# Substitutions in a nanobody against a winged-helix protein

The target is a Ribonuclease R winged-helix domain-containing protein from Halobacteria.

Target sequence: MTGSDDAILEFLKDTGAGHNYQGIANNFEDRGIEISYKTITRRLPKLEGADLVRILPGKGKYYAITERGKGYLDGEADLRDEPDPSK

Starting nanobody, numbered sequentially like the target: QVQLVETGGGLVQPGGSLRLSCAASGFSFYDSYMGWARQVPGKGLEWVSYIGLFGTAYYQSSVKGRFTISRDNAKSTVYLQMNSLKPEDTAVYYCARGRSLGGFRAGIGNIDYWGQGTQVTVSS

Predicted structure:
């Protein structure tokens, strides 16, 4: 997990909504957060693979935070202490 | 040149309140995770509270419900409102800057920058 991952998860939790890559990038730029579109497109699929975010049903790729992602932000789901489920 | 300057410490009776301020300069405040740690006499340094980029607040269990962290990005300042103070809250309080939540969760050694500290004494 990186500082960019934490920022993405916090943004998704704060809005309570699904966002696409450009929506996240635009909101970060508007707030002066120096996390690029390229970084966002690289990190979101990894967060999805870890079940910290999910892709909403329907057209486009809109990411929303999962309950596991919220638990990570609250310190309840410390991934360092759990076995990697992909193994 | 990074600076974190804490103010607002002092002597207060149990049940009282204090508000700590930490003025930051020399780095991009908007994308910094900010927090407070304290050094209790006779004990090591422990984290107290930290705040994310979008204002999500995190608290040590012993202060939750009594302390409130907030940030004002326009003033590059983080605050700690401390209510219902107890003698066990007596400590030197340090402002801290981290690049991620992991910096605060993984322990004190993962923090980039520290302030000089401000003394809080809770005594009758």
């Amino acid at each position: 997990m990186t500082g960019s991952d934490d920022a993405i998860l916090e943004f998704l939790k704060d809005t309570g909504a699904g966002h696409n890559y450009q929506g996240i990038a635009n909101n970060f730029e508007d707030r002066g957060i120096e996390i690029s579109y390229k970084t966002i497109t690289r990190r979101l699929p990894k967060l999805e693979g870890a079940d910290l975010v999910r892709i909403l049903p329907g057209k486009g790729k809109y990411y929303a935070i999962t309950e596991r992602g919220k638990g990570y932000l609250d310190g309840e789901a410390d991934l360092r202490d759990e076995p990697d489920p992909s193994k | 040149q990074v600076q974190l300057v804490e103010t607002g410490g002092g002597l207060v009776q149990p049940g009282g309140s204090l508000r700590l301020s930490c003025a930051a300069s020399g780095f991009s405040f908007y994308d910094s995770y900010m927090g407070w740690a304290r050094q209790v006499p006779g004990k090591g340094l422990e984290w107290v509270s930290y705040i994310g980029l979008f204002g999500t607040a995190y608290y040590q269990s012993s202060v939750k419900g009594r302390f409130t962290i907030s940030r004002d990005n326009a003033k590059s300042t983080v605050y700690l409102q401390m209510n219902s103070l107890k003698p066990e809250d007596t400590a030197v309080y340090y402002c801290a800057r981290g690049r991620s939540l992991g910096g605060f969760r993984a322990g004190i050694g993962n923090i980039d920058y520290w302030g000089q500290g401000t003394q809080v004494t809770v005594s009758s």

Every structure and binding verdict here comes from computation, not experiment.

## CDR3 and CDR1

Step 1. What do G98->L and F104->Y in the binder's CDR3 do?

Prediction: The pair underperforms the starting design in silico. Neither original residue holds a steady target contact, and the variant cannot be placed reliably, so contacts do not explain the loss.

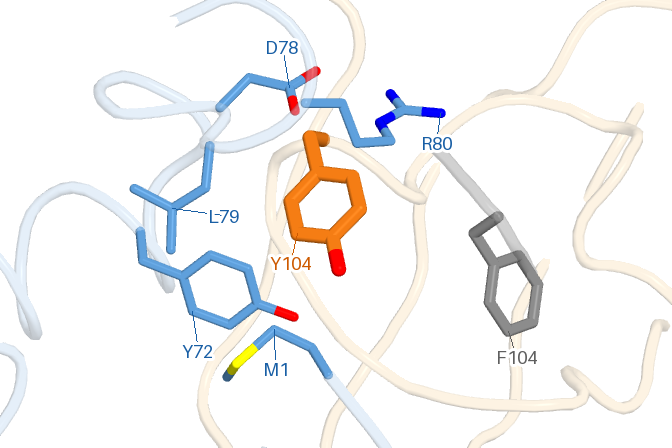
F104->Y overlaid on the earlier pose near target Y72 and R80, with the old side chain gray, the new orange and target residues blue. Each close-up shows one of several predicted models, with close polar atoms joined by dashes; the text goes by what most predictions agree on, which may be fewer bonds.

Step 2. How does Y30->N in CDR1 fare?

Prediction: It comes out far ahead and becomes the working design. Tyrosine only grazes target R31, G32 and I33, whereas asparagine hydrogen-bonds to the R31 backbone. The pose shifts, bringing binder Y33 against target G3. A short amide seems well suited to the backbone at this helix end.

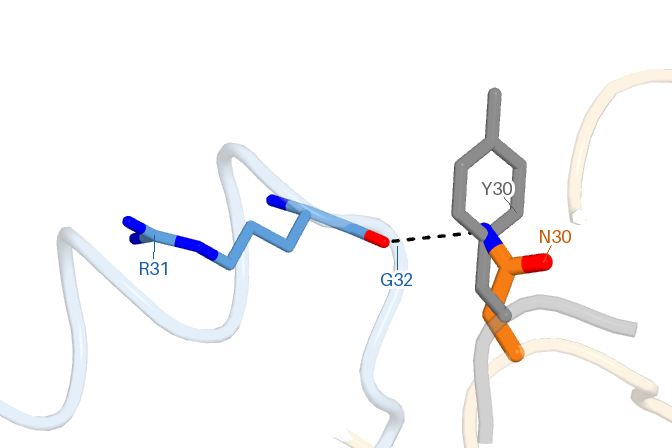
Y30->N beside target R31 and G32.

## CDR2 and its neighbouring loops

Step 3. What if N30->Y is combined with T56->N in CDR2?

Prediction: The variant falls far behind. Position 30 trades its hydrogen bond for packing on target G32. Binder T56 packs against target E10 and bonds to it through both backbone and side chain, while asparagine bonds only to E10's backbone. Undoing step 2 could explain the loss, leaving the effect of T56->N uncertain.

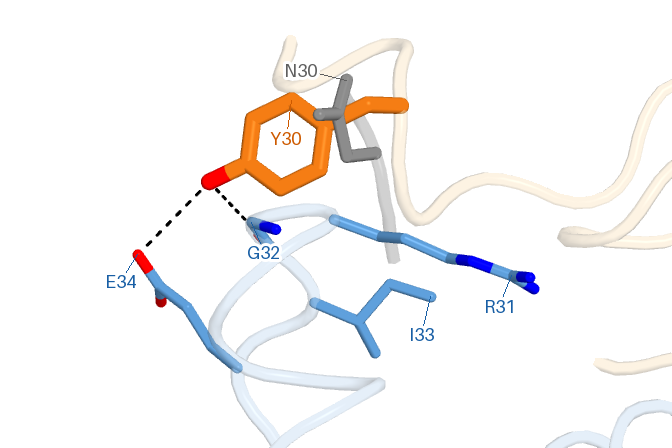
N30->Y near target R31, G32 and I33.

Step 4. What follows from F54->L?

Prediction: It is predicted to be strongly deleterious. Binder F54 nestles against target E10, F11, F28, R31 and I33. Leucine keeps most of these but misses F28, and in the shifted pose binder N30 loses its hydrogen bond. The larger aromatic ring probably fills this mostly hydrophobic patch better.

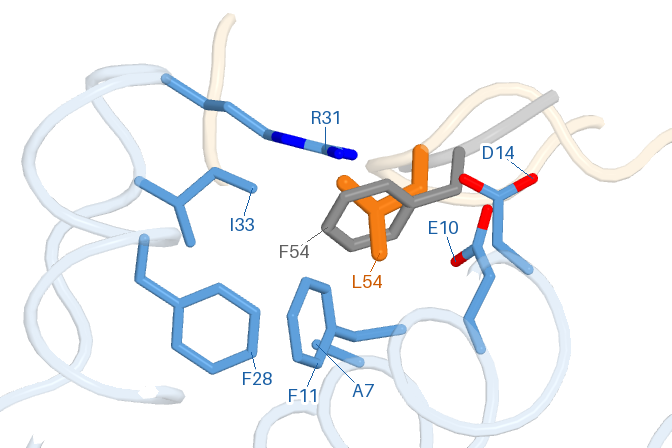
F54->L among target F11, F28 and I33.

Step 5. How do Y33->N in CDR1 and G52->D, G55->Y and Y59->F in CDR2 perform together?

Prediction: They underperform badly in silico, with no dependable pose. Binder Y33 ordinarily packs on target G3 and D6, while G52 and G55 lie by target E10. Losing the ring, placing an acid near E10 or crowding the loop could each contribute.

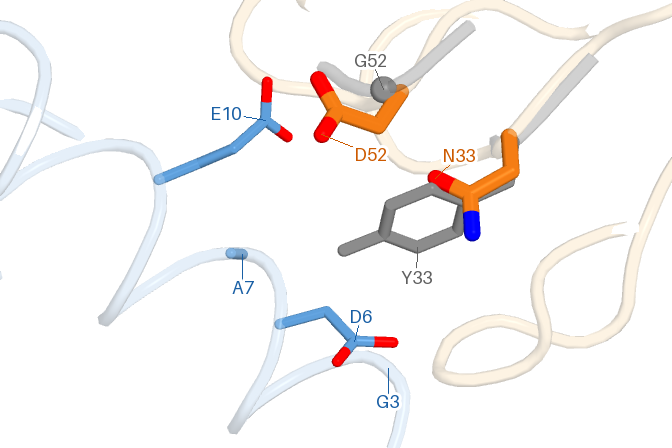
Y33->N and G52->D overlaid on the earlier pose near target D6, A7 and E10.

## CDR3 and the region of target D6 and Y72

Step 6. What does F104->Y do alone?

Prediction: It comes out behind. Where phenylalanine has no steady contact, tyrosine brushes target Y72 and E76, but the pose shifts and binder R105 loses its bond to the target L73 backbone. The glancing contacts apparently do not repay that loss.

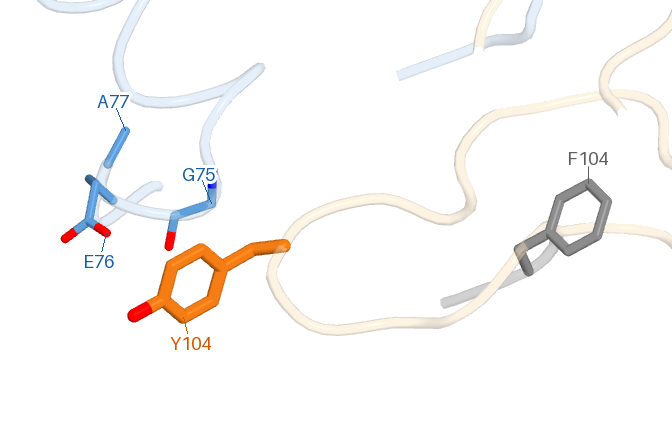
F104->Y near target G75, E76 and A77, with the old binder overlaid on the new pose.

Step 7. What is the effect of D31->S, F54->I, L101->Y and R105->Y, spread across the three loops?

Prediction: The set is predicted to be highly deleterious, and its placement is uncertain. It disturbs several contacts at once, including binder F54 in the hydrophobic patch, L101 on target D6 and R105 on target Y72 and L73. No single substitution can be blamed.

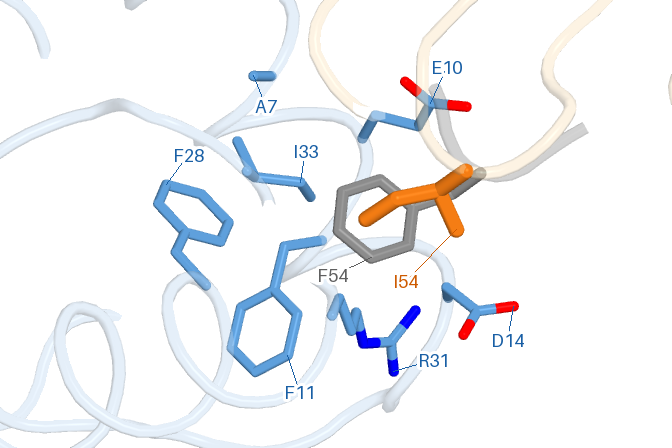
F54->I among target F11, F28 and I33.

Step 8. How does R105->T compare with the working design?

Prediction: It lands far behind. Arginine hydrogen-bonds to the backbone of target Y72 and L73, while threonine makes no lasting contact. Reaching this helix end probably takes a long side chain tipped with hydrogen-bond donors.

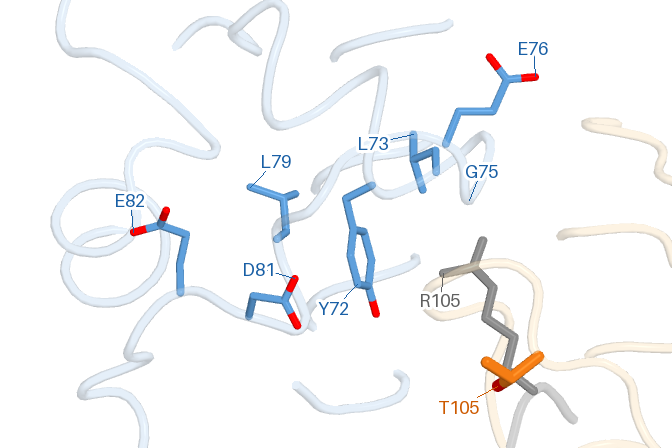
R105->T near target Y72, L73 and G75.

Step 9. What about L101->I with G102->A?

Prediction: This pair underperforms in silico. Binder residue 101 still packs on target D6 and bonds to it through its backbone, and residue 102 still skims D6 and Y72. The unchanged contacts leave the result unexplained.

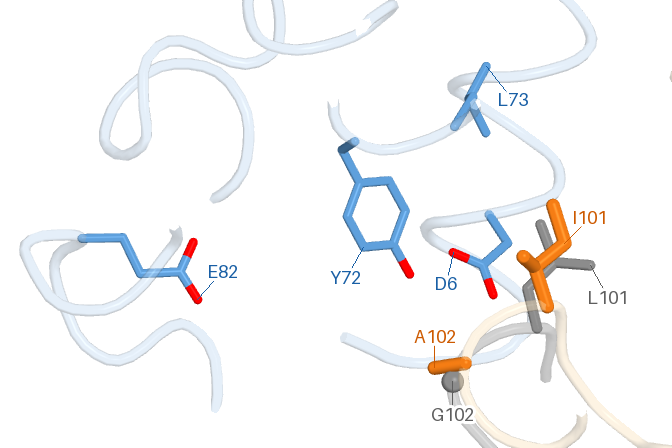
L101->I and G102->A near target D6 and Y72.

## CDR1, CDR2 and the target's G32–E34 loop

Step 10. What happens with S28->N in CDR1 and Y58->L in CDR2?

Prediction: The pair is predicted to be neutral and is not kept. Binder N28 gains a bond to the target G32 backbone. Leucine gives up tyrosine's packing and hydrogen bond at target L73 to rest on D74, and binder R105 also loses its L73 bond. With new contacts from binder T56, L101 and G102, gains and losses may cancel.

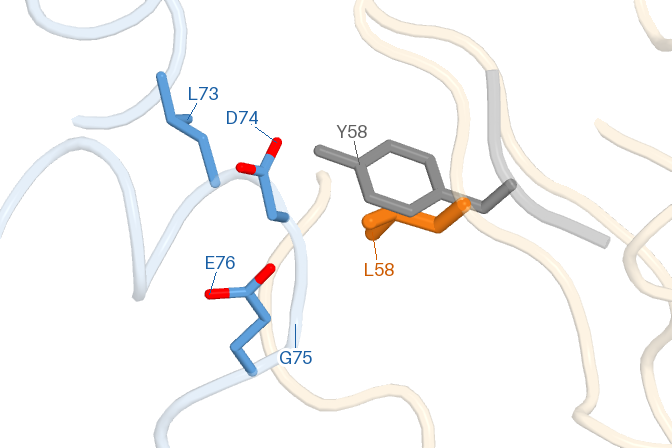
Y58->L beside target L73 and D74.

Step 11. How do N30->L and L53->H fare?

Prediction: They come out far behind, without a trustworthy pose. Leucine cannot make binder N30's side-chain hydrogen bond, and histidine puts a polar ring where L53 meets nonpolar target A7 and I33. Either could be costly.

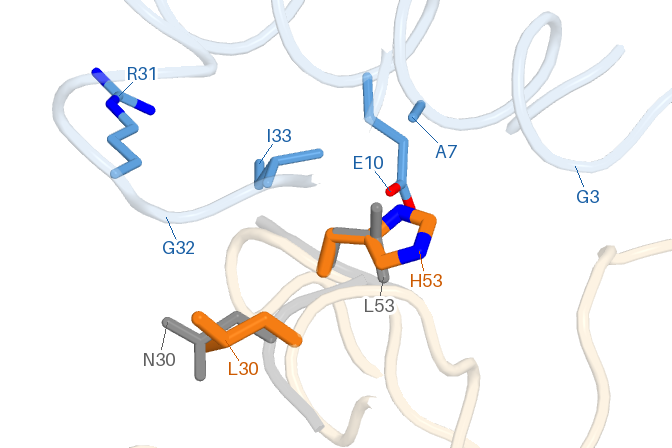
L53->H and N30->L near target A7, R31 and I33.

Step 12. What if S28->N is paired with D31->S?

Prediction: The pair outperforms in silico, and both join the working design. Binder N28 bonds to the target G32 backbone and also bonds to and packs on E34, residues that S28 hardly reaches. Binder S31 keeps aspartate's bond to the E34 backbone, loses its packing on I33 and removes a negative charge beside E34. Added bonding and reduced repulsion may both help.

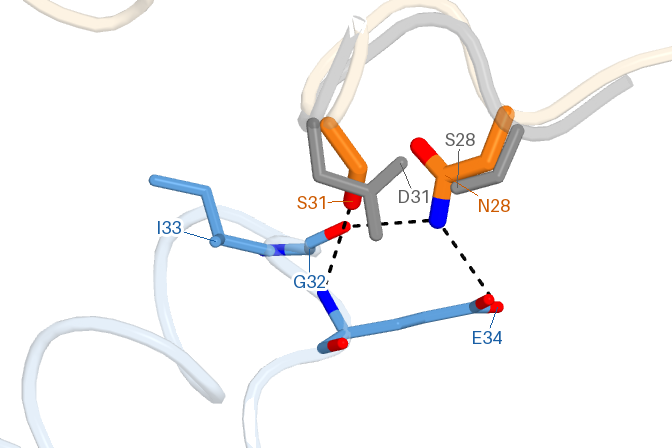
D31->S and S28->N beside target G32, I33 and E34.

Step 13. What does L53->Y do?

Prediction: It is predicted to be deleterious. Tyrosine preserves the backbone bond to target E10 and the packing on I33, and also touches A7. No lost contact explains the result, though the ring may be too bulky here.

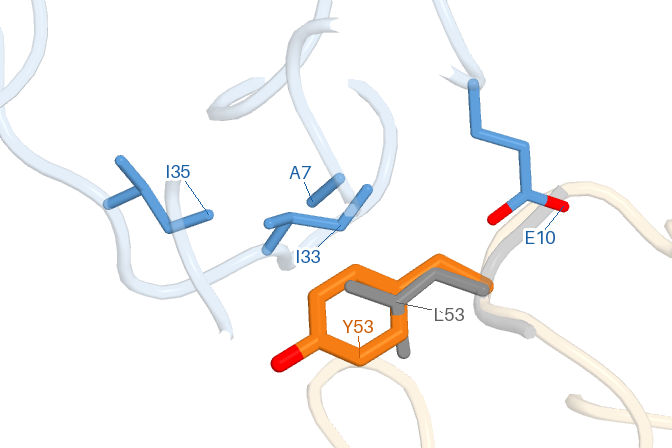
L53->Y near target A7, E10 and I33.

## Around the target's first helix and flanking loops

Step 14. How do Y33->F, Y58->L, S100->G and F104->Y perform together?

Prediction: They come out ahead, and all are carried forward. Without the hydroxyl, binder F33 loses its bonds to the target G3 and A7 backbone but packs on G3, D6 and A7. Binder L58 rests on target D74, Y104 meets target R80, and G100 remains peripheral.

In the shifted pose, binder R105 forms a salt bridge with target D6, G103 bonds backbone to backbone with target Y72, and F54 reaches target D14. Since F104->Y alone underperforms in step 6, the benefit seems to depend on context, and no one substitution earns the credit.

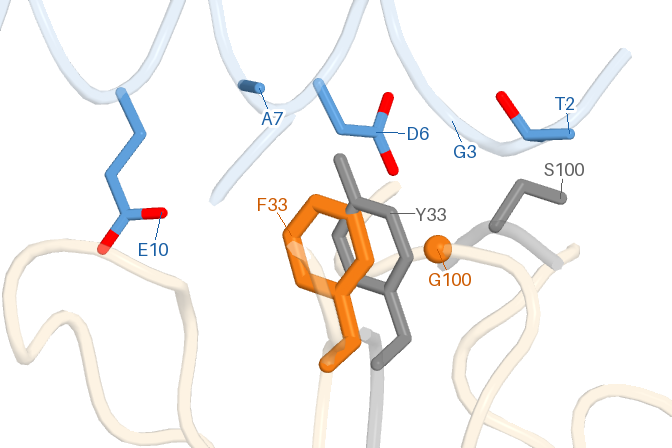
Y33->F and S100->G near target G3, D6 and A7.

Step 15. What is the effect of S31->A?

Prediction: It falls behind the working design. Alanine lacks the hydroxyl that bonds to the target E34 backbone, and binder N28 loses its hold on E34 too. Serine thus appears to offer more than the mere absence of charge.

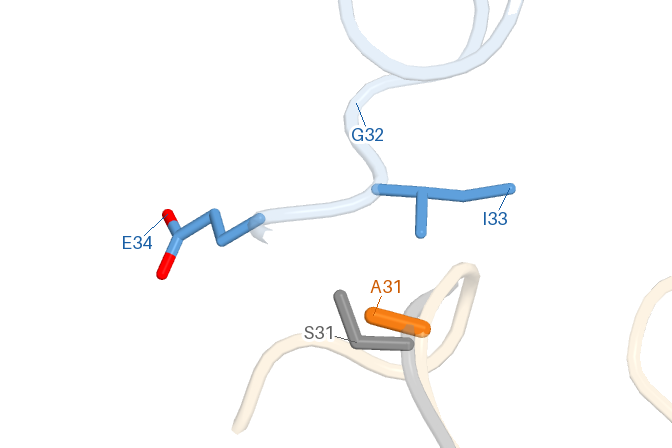
S31->A beside target G32, I33 and E34.

Step 16. What about N30->W with F33->T?

Prediction: The pair underperforms severely in silico. Tryptophan packs on target R31 and I33 but forfeits the bond to the R31 backbone, while threonine loses the ring's contacts with G3, D6 and A7. The pose shifts, and binder G103 releases target Y72. Both substitutions plausibly contribute.

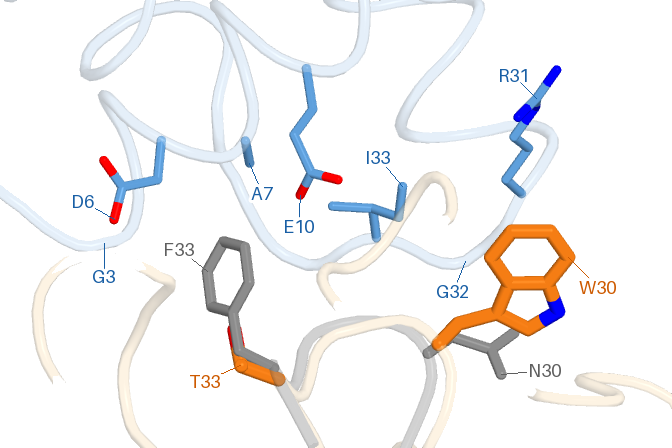
N30->W and F33->T near target D6, A7, R31 and I33.

Step 17. How do G52->T, G55->L, G103->Y and R105->N fare?

Prediction: They are predicted to be strongly deleterious, and no reliable pose emerges. Binder G55 and G103 bond through their backbones to target E10 and Y72, respectively, so added side chains may obstruct a close approach. Asparagine also cannot replace R105's salt bridge. These effects cannot be separated.

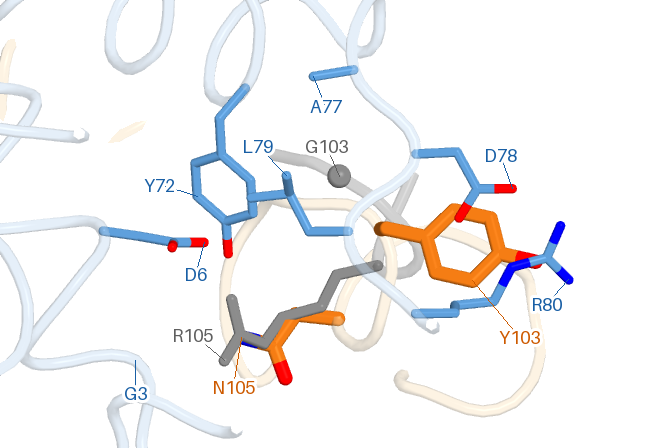
R105->N and G103->Y overlaid on the earlier pose near target D6 and Y72.

Step 18. What follows from Y104->R and I108->L in CDR3?

Prediction: The variant comes out about level and is not adopted. Arginine exchanges tyrosine's packing on target R80 for a light touch on M1, and binder residue 108 still has no steady contact. Binder R105 loses its bonds to target D6 and Y72, and the contacts do not explain why this is tolerated.

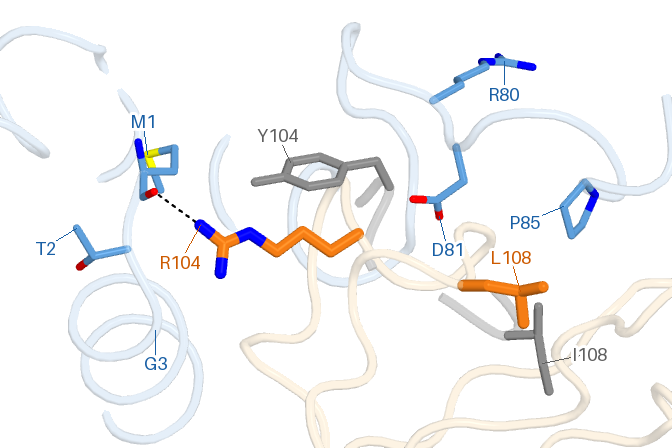
Y104->R and I108->L with target M1 and R80.

## The whole interface

The best design is that of step 14, far ahead of the start in the prediction. It carries S28->N, Y30->N, D31->S, Y33->F, Y58->L, S100->G and F104->Y.

Final sequence: QVQLVETGGGLVQPGGSLRLSCAASGFNFNSSFMGWARQVPGKGLEWVSYIGLFGTALYQSSVKGRFTISRDNAKSTVYLQMNSLKPEDTAVYYCARGRGLGGYRAGIGNIDYWGQGTQVTVSS

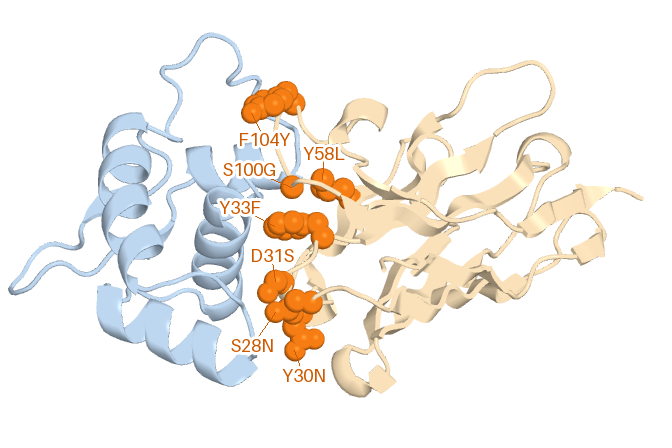
The final complex, with the target pale blue, the binder pale orange and side chains that differ from the start as orange spheres.

Along target R31 to E34, the predictions favor small, uncharged hydrogen-bonding side chains on the binder: N30 and S31, with N28 supported only in combination. They favor phenylalanine over leucine at binder position 54, against target F11, F28 and I33, but leucine over tyrosine at 53. The binder backbone from 53 to 56 and the T56 hydroxyl surround target E10.

Near target D6 and Y72, the favored binder keeps an aromatic ring at 33, leucine at 101 and a long, positive arginine at 105, although its salt bridge appears dispensable. Positions 58 and 104 seem more tolerant, depending on their context.

The predictions argue against bulky or hydrophobic residues at binder position 30, alanine at 31, and shorter side chains at 54 or 105. More tentatively, since these changes come only in groups, they disfavor an acid beside target E34 and larger residues in place of binder G52, G55 and G103.